Reading a nanobody interface with a DUF4440 protein

A phenylalanine on a loop of the target, a DUF4440 domain-containing protein from Streptomycetaceae, touches all three binding loops (CDRs) of our starting nanobody. Every structure and every effect on binding described here is computed, not measured.

Target sequence: MSALMERLTAWAAAERSGDAAALDGLLHQEFRGVGPFGFVLDREQWLRRFADGLHYSEFAFTSDFDIREVTGTAVVIGTQVQSGSYQGRPTDGSFRVTLILTGGPQWRLLGAHLSLRTPPAAPAAAS

Starting nanobody: QVQLVESGGGLVQAGGSLRLSCAASGRTFSILVMGWFRQAPGKEREFVAAIIWSDGTTYYADSVKGRFTISRDNAKNTVYLQMNSLKPEDTAVYYCAAITNPYLAFFGPSGFRYWGQGTQVTVSS

A model of the two together, with the target as the first chain:
Amino acid sequence: MSALMERLTAWAAAERSGDAAALDGLLHQEFRGVGPFGFVLDREQWLRRFADGLHYSEFAFTSDFDIREVTGTAVVIGTQVQSGSYQGRPTDGSFRVTLILTGGPQWRLLGAHLSLRTPPAAPAAAS
Amino acid sequence: QVQLVESGGGLVQAGGSLRLSCAASGRTFSILVMGWFRQAPGKEREFVAAIIWSDGTTYYADSVKGRFTISRDNAKNTVYLQMNSLKPEDTAVYYCAAITNPYLAFFGPSGFRYWGQGTQVTVSS
């Protein structure tokens, strides 16, 4: 397993388990996350998601679409499938995700951009 | 503290059109995203469309792209769903929904927390 693939695996595991401390070690200081509706979280907001009530019961990332590595930077396009909740409400979904990593071979995530791939399963009951 | 009321549902033949409306009231100044979901009998509620209140950007489920159009009227605090080329598979209760929290808006379709009571759309073959 390449160093890049090991880093991606560690990132997915940290997200799945809600391990903000592990994730803190994986993110670049200038990290930005962009959600499916174009709203942006900075690094601290991204890390705070779990303490604010995000919990995944399933989280899988498959880099089956595209991986490009150029001069210490990597751009990974894949599919993220998730199940879980945010503050007690479902967050199930499937997204096309672009990940940007820099500083290879140590690799840190500089960015994540999610776009809708298929509609997530809606909540079982109206809130 | 946002209330949502849908209207415009009904019975229509396959290939036909309907326009749904959703009027928002209460703390409407806090609305960041409005959207539509639907739930067919025995199925989970699914995302249909969303519109970003500030700039009008729209998002659609793949199953409705090219057939459904979400739009808004800021003056009336109302969103619409124009449904064209309707299919029997579109039969469902349609729910209007809203996001008022920027952190929830980050989660996309999973961030909706305010819901209307729903309006029935029935498409006959």
């Amino acid at each position: 397993m390449s160093a890049l693939m090991e880093r991606l695996t560690a990132w997915a595991a940290a997200e799945r388990s809600g391990d903000a401390a592990a994730l803190d070690g994986l993110l670049h200081q200038e990290f930005r996350g962009v959600g499916p509706f174009g709203f942006v979280l900075d690094r601290e907001q991204w890390l705070r998601r779990f303490a604010d009530g995000l919990h995944y019961s399933e989280f899988a990332f498959t880099s089956d679409f595209d991986i490009r590595e150029v001069t210490g930077t990597a751009v990974v396009i894949g599919t993220q499938v998730q199940s879980g909740s945010y503050q007690g409400r479902p967050t199930d979904g499937s997204f096309r995700v672009t990940l940007i990593l820099t500083g290879g071979p140590q690799w840190r995530l500089l960015g994540a951009h999610l776009s809708l791939r298929t509609p997530p399963a809606a909540p079982a009951a109206a809130s | 503290q946002v209330q949502l009321v849908e209207s415009g549902g009904g019975l229509v033949q396959a290939g036909g059109s309907l326009r749904l409306s959703c009027a928002a009231s209460g703390r409407t100044f806090s609305i960041l995203v409005m959207g539509w979901f639907r739930q067919a009998p025995g199925k989970e509620r699914e995302f249909v469309a969303a519109i970003i209140w500030s700039d009008g950007t729209t998002y659609y489920a793949d199953s409705v792209k090219g057939r459904f159009t979400i739009s808004r009227d800021n003056a009336k605090n109302t969103v619409y769903l124009q449904m064209n080329s309707l299919k029997p598979e579109d039969t469902a209760v349609y729910y209007c929904a809203a996001i008022t929290n920027p952190y929830l808006a980050f989660f996309g379709p999973s961030g909706f927390r305010y819901w209307g009571q729903g309006t029935q759309v029935t498409v006959s073959s």

Residues are numbered sequentially along each chain, without an antibody numbering scheme. That phenylalanine is target F37, and target F39 lies on the adjoining strand.

Q: Binder A105, in CDR3, rests against target F39. What does A105S do to predicted affinity?

A: It raises it, and A105S is carried forward. The serine still touches F39, while binder F106 gains contacts with target F39 and V40, and binder P109 loses target F37. No hydrogen bond from the serine to the target appears, so it may act by adjusting how the loop sits.

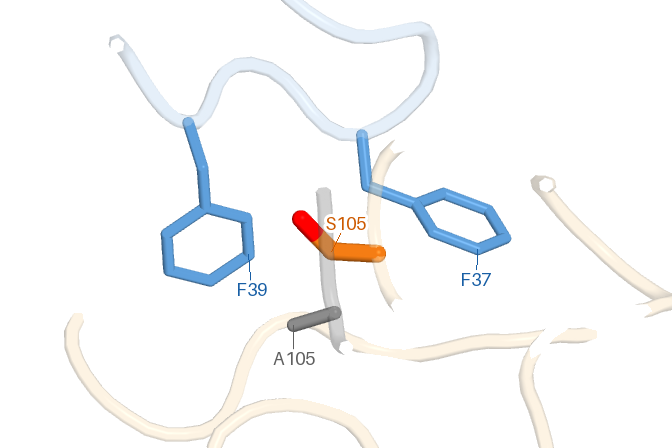
A105S beside target F37 and F39, with the old side chain gray, the new one orange and target residues blue. Each close-up shows one of several predicted models, with close polar atoms joined by dashes; the discussion ignores those that don't recur across predictions.

Q: Binder S110, in CDR3, touches target T91 and hydrogen-bonds to the backbone of target D92. Is S110I a help, a hindrance or neither?

A: A major hindrance, by prediction. The mutant cannot be placed reliably on the target, leaving no contacts to inspect. Isoleucine has no hydroxyl for hydrogen bonding, and its branched, greasy side chain probably suits this polar loop poorly.

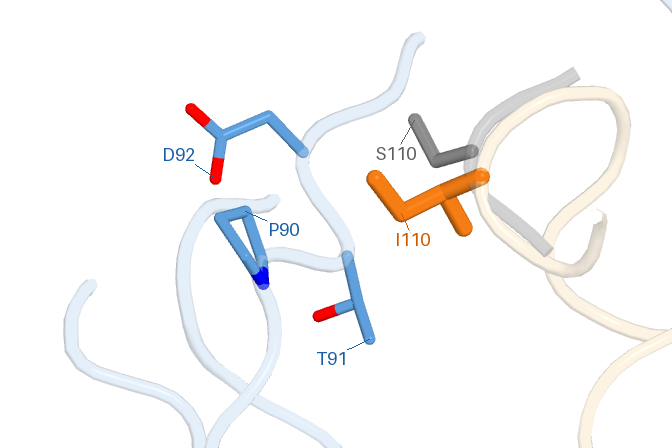
S110I laid onto the earlier design's pose, with target P90, T91 and D92.

Q: Binder R113, in CDR3, lies against another arginine, target R89. What would you expect from R113D?

A: Expect stronger binding. The aspartate keeps the contact with R89, and the likely benefit is relief from repulsion between two positive charges, though no salt bridge is seen. R113D joins A105S in the best design so far.

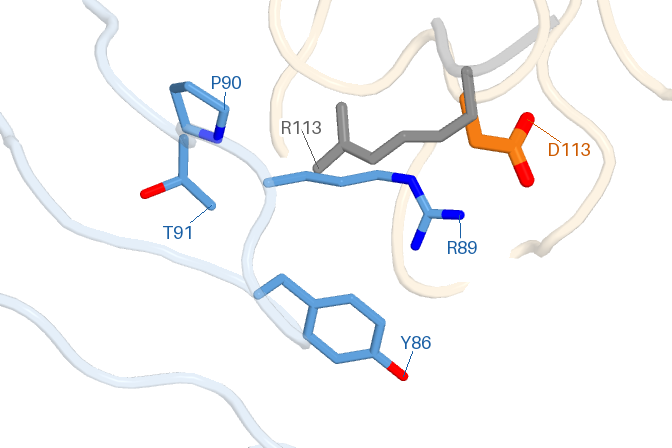
R113D with target Y86, R89, P90 and T91.

Q: Binder N101, in CDR3, only grazes target Y86. Can you predict the effect of N101W on complex formation?

A: Complex formation is predicted to be strongly disfavoured, and no dependable bound arrangement emerges. A light contact need not mean spare room: the large indole ring may crowd the target or the binder's own loop.

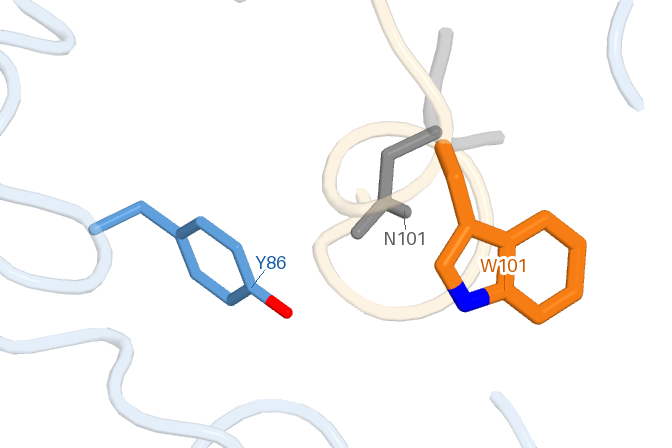
N101W with target Y86.

Q: Return to binder S110, with its contact to target T91 and its hydrogen bond to target D92. Gain, loss or no change from S110N?

A: A predicted loss. Asparagine keeps both interactions, and binder D113 even adds a hydrogen bond involving backbone with target R89. The contacts do not explain this result.

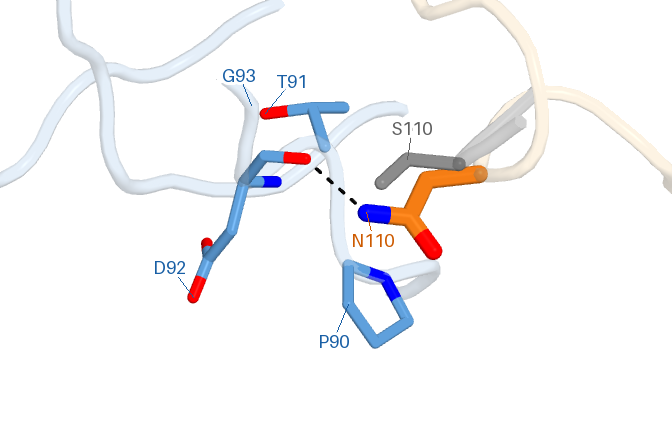
S110N with target P90, T91, D92 and G93.

Q: Binder P102, in CDR3, makes no consistent contact with the target. Is P102I bad news for binding?

A: No, the prediction is good news. Isoleucine reaches target F39 and L41, probably extending the hydrophobic contact along that strand, although freeing the backbone from proline could also contribute. The best design so far now carries A105S, R113D and P102I.

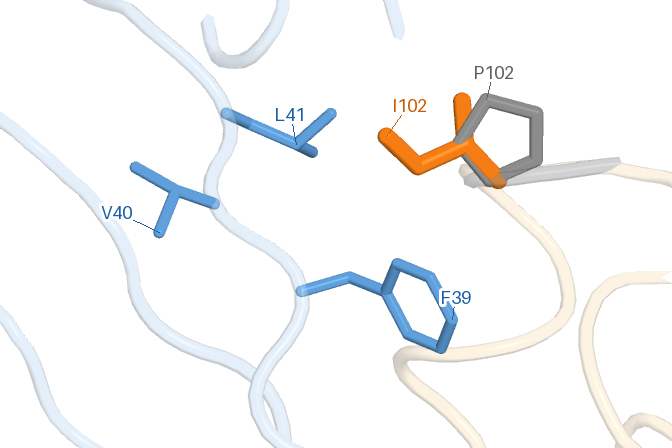
P102I with target F39, V40 and L41.

Q: Binder Y103, in CDR3, now lies against target L41, Q45, R49 and Y86. What does Y103H do to predicted affinity?

A: It lowers it. Histidine still meets L41, R49 and Y86 but loses Q45. Its smaller, more polar ring probably covers this surface less well.

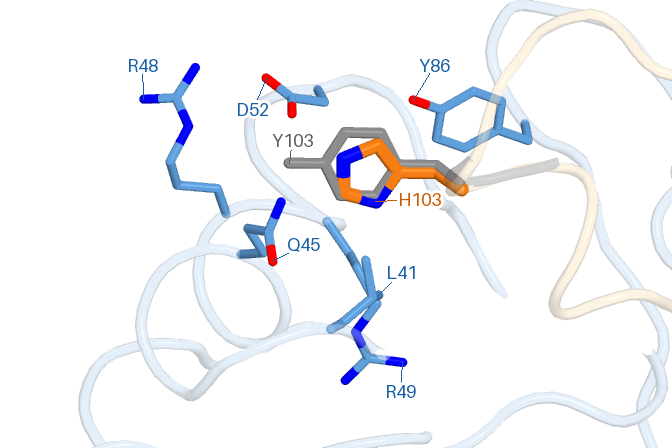
Y103H with target L41, Q45, R49 and Y86.

Q: Binder G108, in CDR3, lightly brushes target P36, F37, F95 and L116. What is your verdict on G108S: help, hindrance or neither?

A: A large predicted hindrance, despite new contacts. The serine hydrogen-bonds to the backbone of target P90 and touches T91, while binder framework residues R45 and W115 meet target A122 and P123, respectively. The change of neighbours suggests that the loop rearranges, perhaps because its original fit needs glycine's small size or backbone freedom.

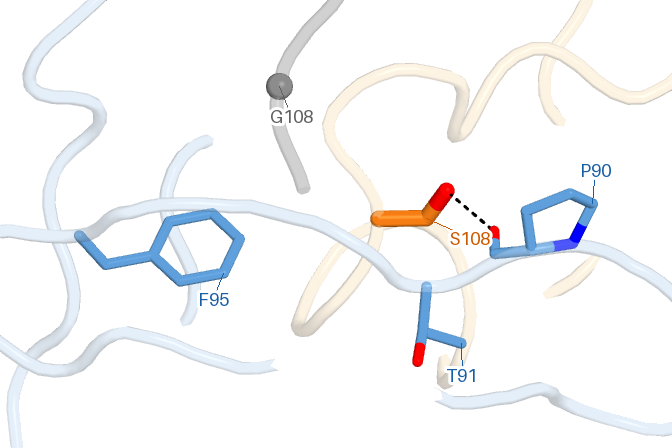
G108S with the old binder laid onto the new pose, near target P90, T91 and F95.

Q: Binder S105, introduced earlier, touches target F39. What would you expect if S105P were applied?

A: Expect much weaker binding. The modelled complex has no trustworthy pose. Proline restricts the backbone and removes its amide hydrogen, so it may disrupt a loop shape that both alanine and serine allow.

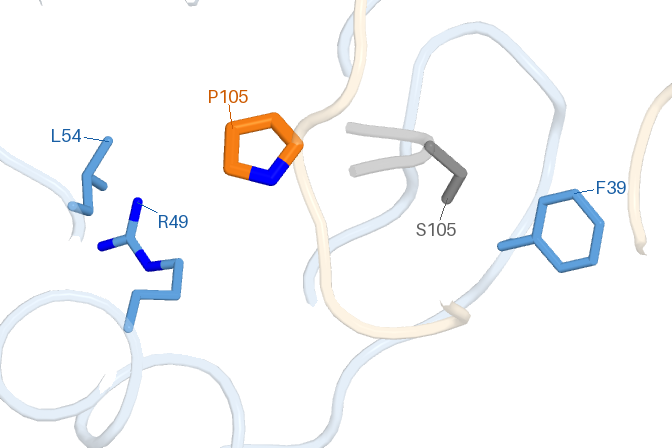
S105P laid onto the earlier design's pose, with target F39, R49 and L54.

Q: Binder F106, in CDR3, nestles among target G33, V34, G35, F39, V40, L41 and W46. How would F106Y affect complex formation?

A: It is predicted to be heavily disfavoured. Tyrosine keeps only G35 and W46 of those partners and picks up target L114, while binder V33 gains target F37. The added hydroxyl probably fits badly in this snug, largely nonpolar pocket and pushes the ring into another position.

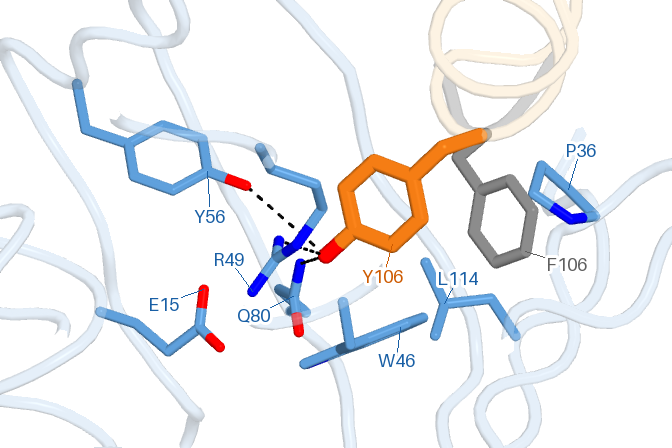
F106Y with target residues including P36, W46, R49 and L114.

Q: Binder Y103 still contacts target L41, Q45, R49 and Y86. Gain, loss or no change from Y103F?

A: Essentially no predicted change, so tyrosine stays. Phenylalanine keeps the same partners. Together with the histidine mutant, this suggests that the six-membered aromatic ring does the work and the hydroxyl is dispensable.

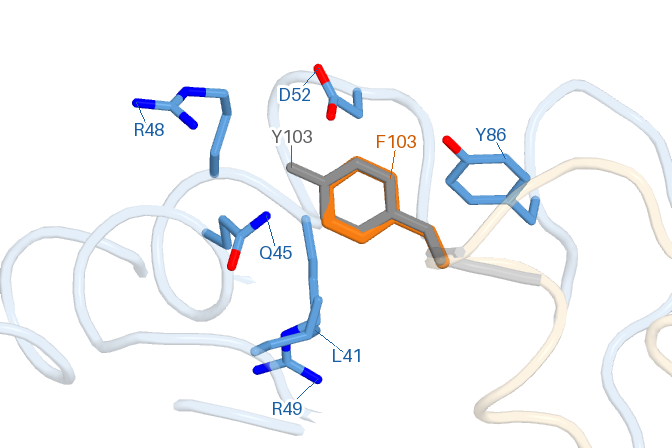
Y103F with target L41, Q45, R49 and Y86.

Q: Binder S110 remains beside target T91, hydrogen-bonded to the D92 backbone. May I ask whether S110Y is bad news for binding?

A: Yes, it is predicted to be bad news. Tyrosine lies against target D92, G93 and P123 but gives up T91 and the hydrogen bond. With isoleucine and asparagine also falling short, the position seems to prefer a small polar residue. Size alone cannot be the reason, since isoleucine fares worse than the larger tyrosine.

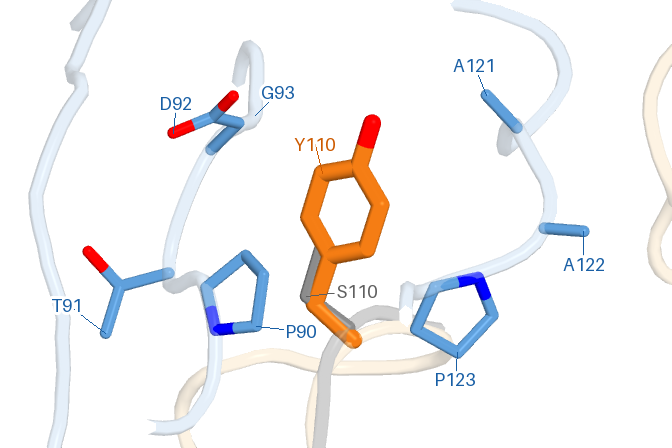
S110Y with target T91, D92, G93 and P123.

Q: Binder N101 has just its glancing contact with target Y86. What does N101D do to predicted affinity?

A: It leaves it about unchanged, and asparagine is kept. Aspartate skims Y86 in the same way. Set beside the tryptophan mutant, this suggests that size and shape matter more here than charge.

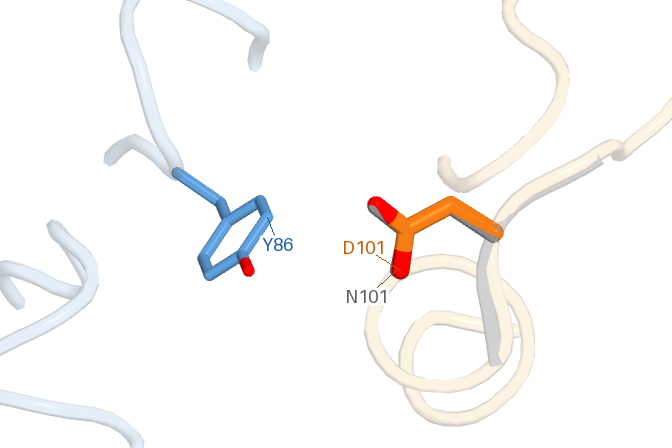
N101D with target Y86.

Q: Binder V33, in CDR1, sits against target F39. Is V33W a help, a hindrance or neither?

A: A severe hindrance to modelled binding. Tryptophan touches both target F37 and F39, but the nanobody shifts. Binder F106 loses target V40, binder P109 loses target L116, and binder S110 loses target T91. The extra bulk probably levers CDR3 away from its best fit.

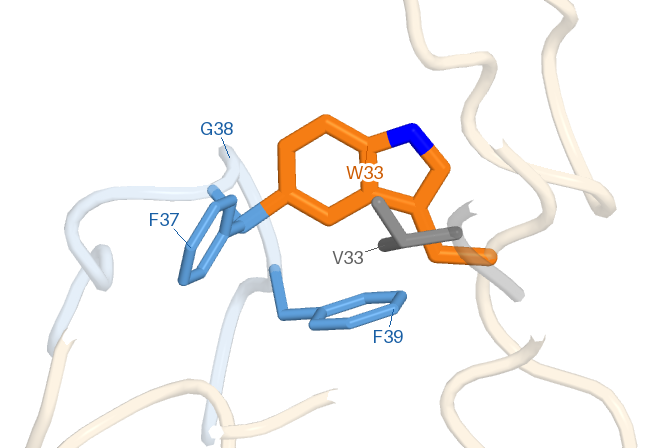
V33W with target F37, G38 and F39.

Q: Binder L32, also in CDR1, leans on target F39. What would you expect from L32M?

A: Expect roughly unchanged binding, so leucine stays. Methionine keeps the F39 contact, presumably offering a comparable hydrophobic surface.

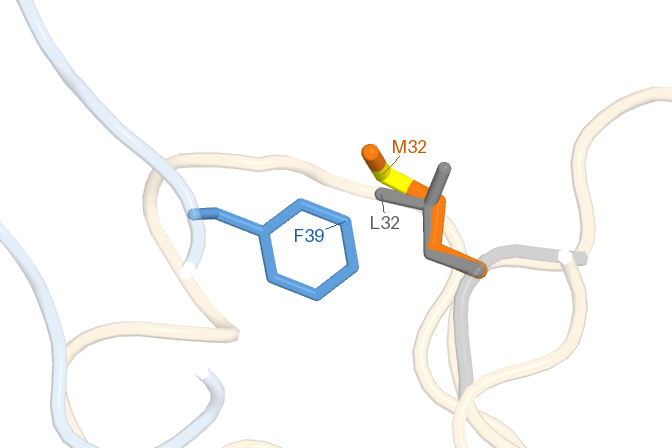
L32M with target F39.

Q: With binder L32 still against target F39, what do you predict L32I does to complex formation?

A: It is predicted to leave it largely unaffected, and the mutation is not kept. Isoleucine also touches F39, so this contact appears to tolerate different shapes of medium-sized hydrophobic side chain.

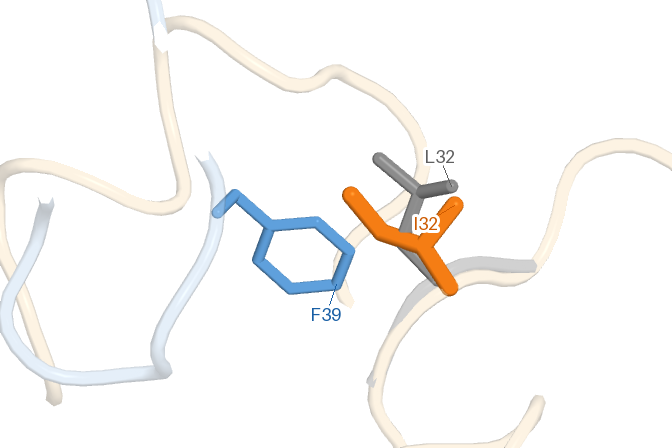
L32I with target F39.

The best design overall carries P102I, A105S and R113D, all in CDR3. It is predicted to bind far better than the starting nanobody, and its interface is modelled with confidence.

Final nanobody: QVQLVESGGGLVQAGGSLRLSCAASGRTFSILVMGWFRQAPGKEREFVAAIIWSDGTTYYADSVKGRFTISRDNAKNTVYLQMNSLKPEDTAVYYCAAITNIYLSFFGPSGFDYWGQGTQVTVSS

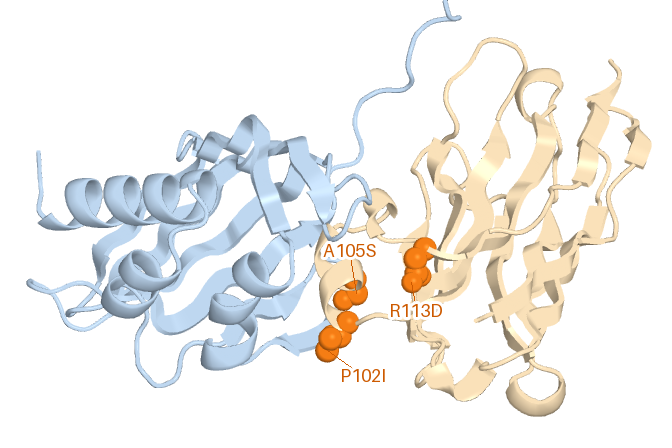
The whole final complex, with the target pale blue, the binder pale orange and the side chains that differ from the start as orange spheres.

So what does this target want from a binder? The predictions favour close hydrophobic packing around target F37, F39 and L41. Binder position 106 prefers phenylalanine to tyrosine in the pocket beside target W46, whereas 103 accepts either ring. Isoleucine at binder 102 extends the packing, valine suits 33, and leucine, methionine or isoleucine serves at 32. Binder A50, I52, Y59, I99 and F112 surround target F37, with Y59 hydrogen-bonding to its backbone. Binder L104 and F107 cover target Y86, and binder P109 meets target L116. These last two groups are never mutated, so their preferences remain untested.

Along the target loop from R89 to D92, the predictions favour aspartate over arginine at binder 113 and a small hydrogen-bonding serine at 110. Elsewhere in CDR3 they favour serine at 105, glycine at 108, and asparagine or aspartate at 101. They argue against tryptophan at binder 33 or 101, histidine at 103, proline at 105 and larger side chains at 110. They also caution against chasing a new contact when it comes at the cost of the existing fit of CDR3.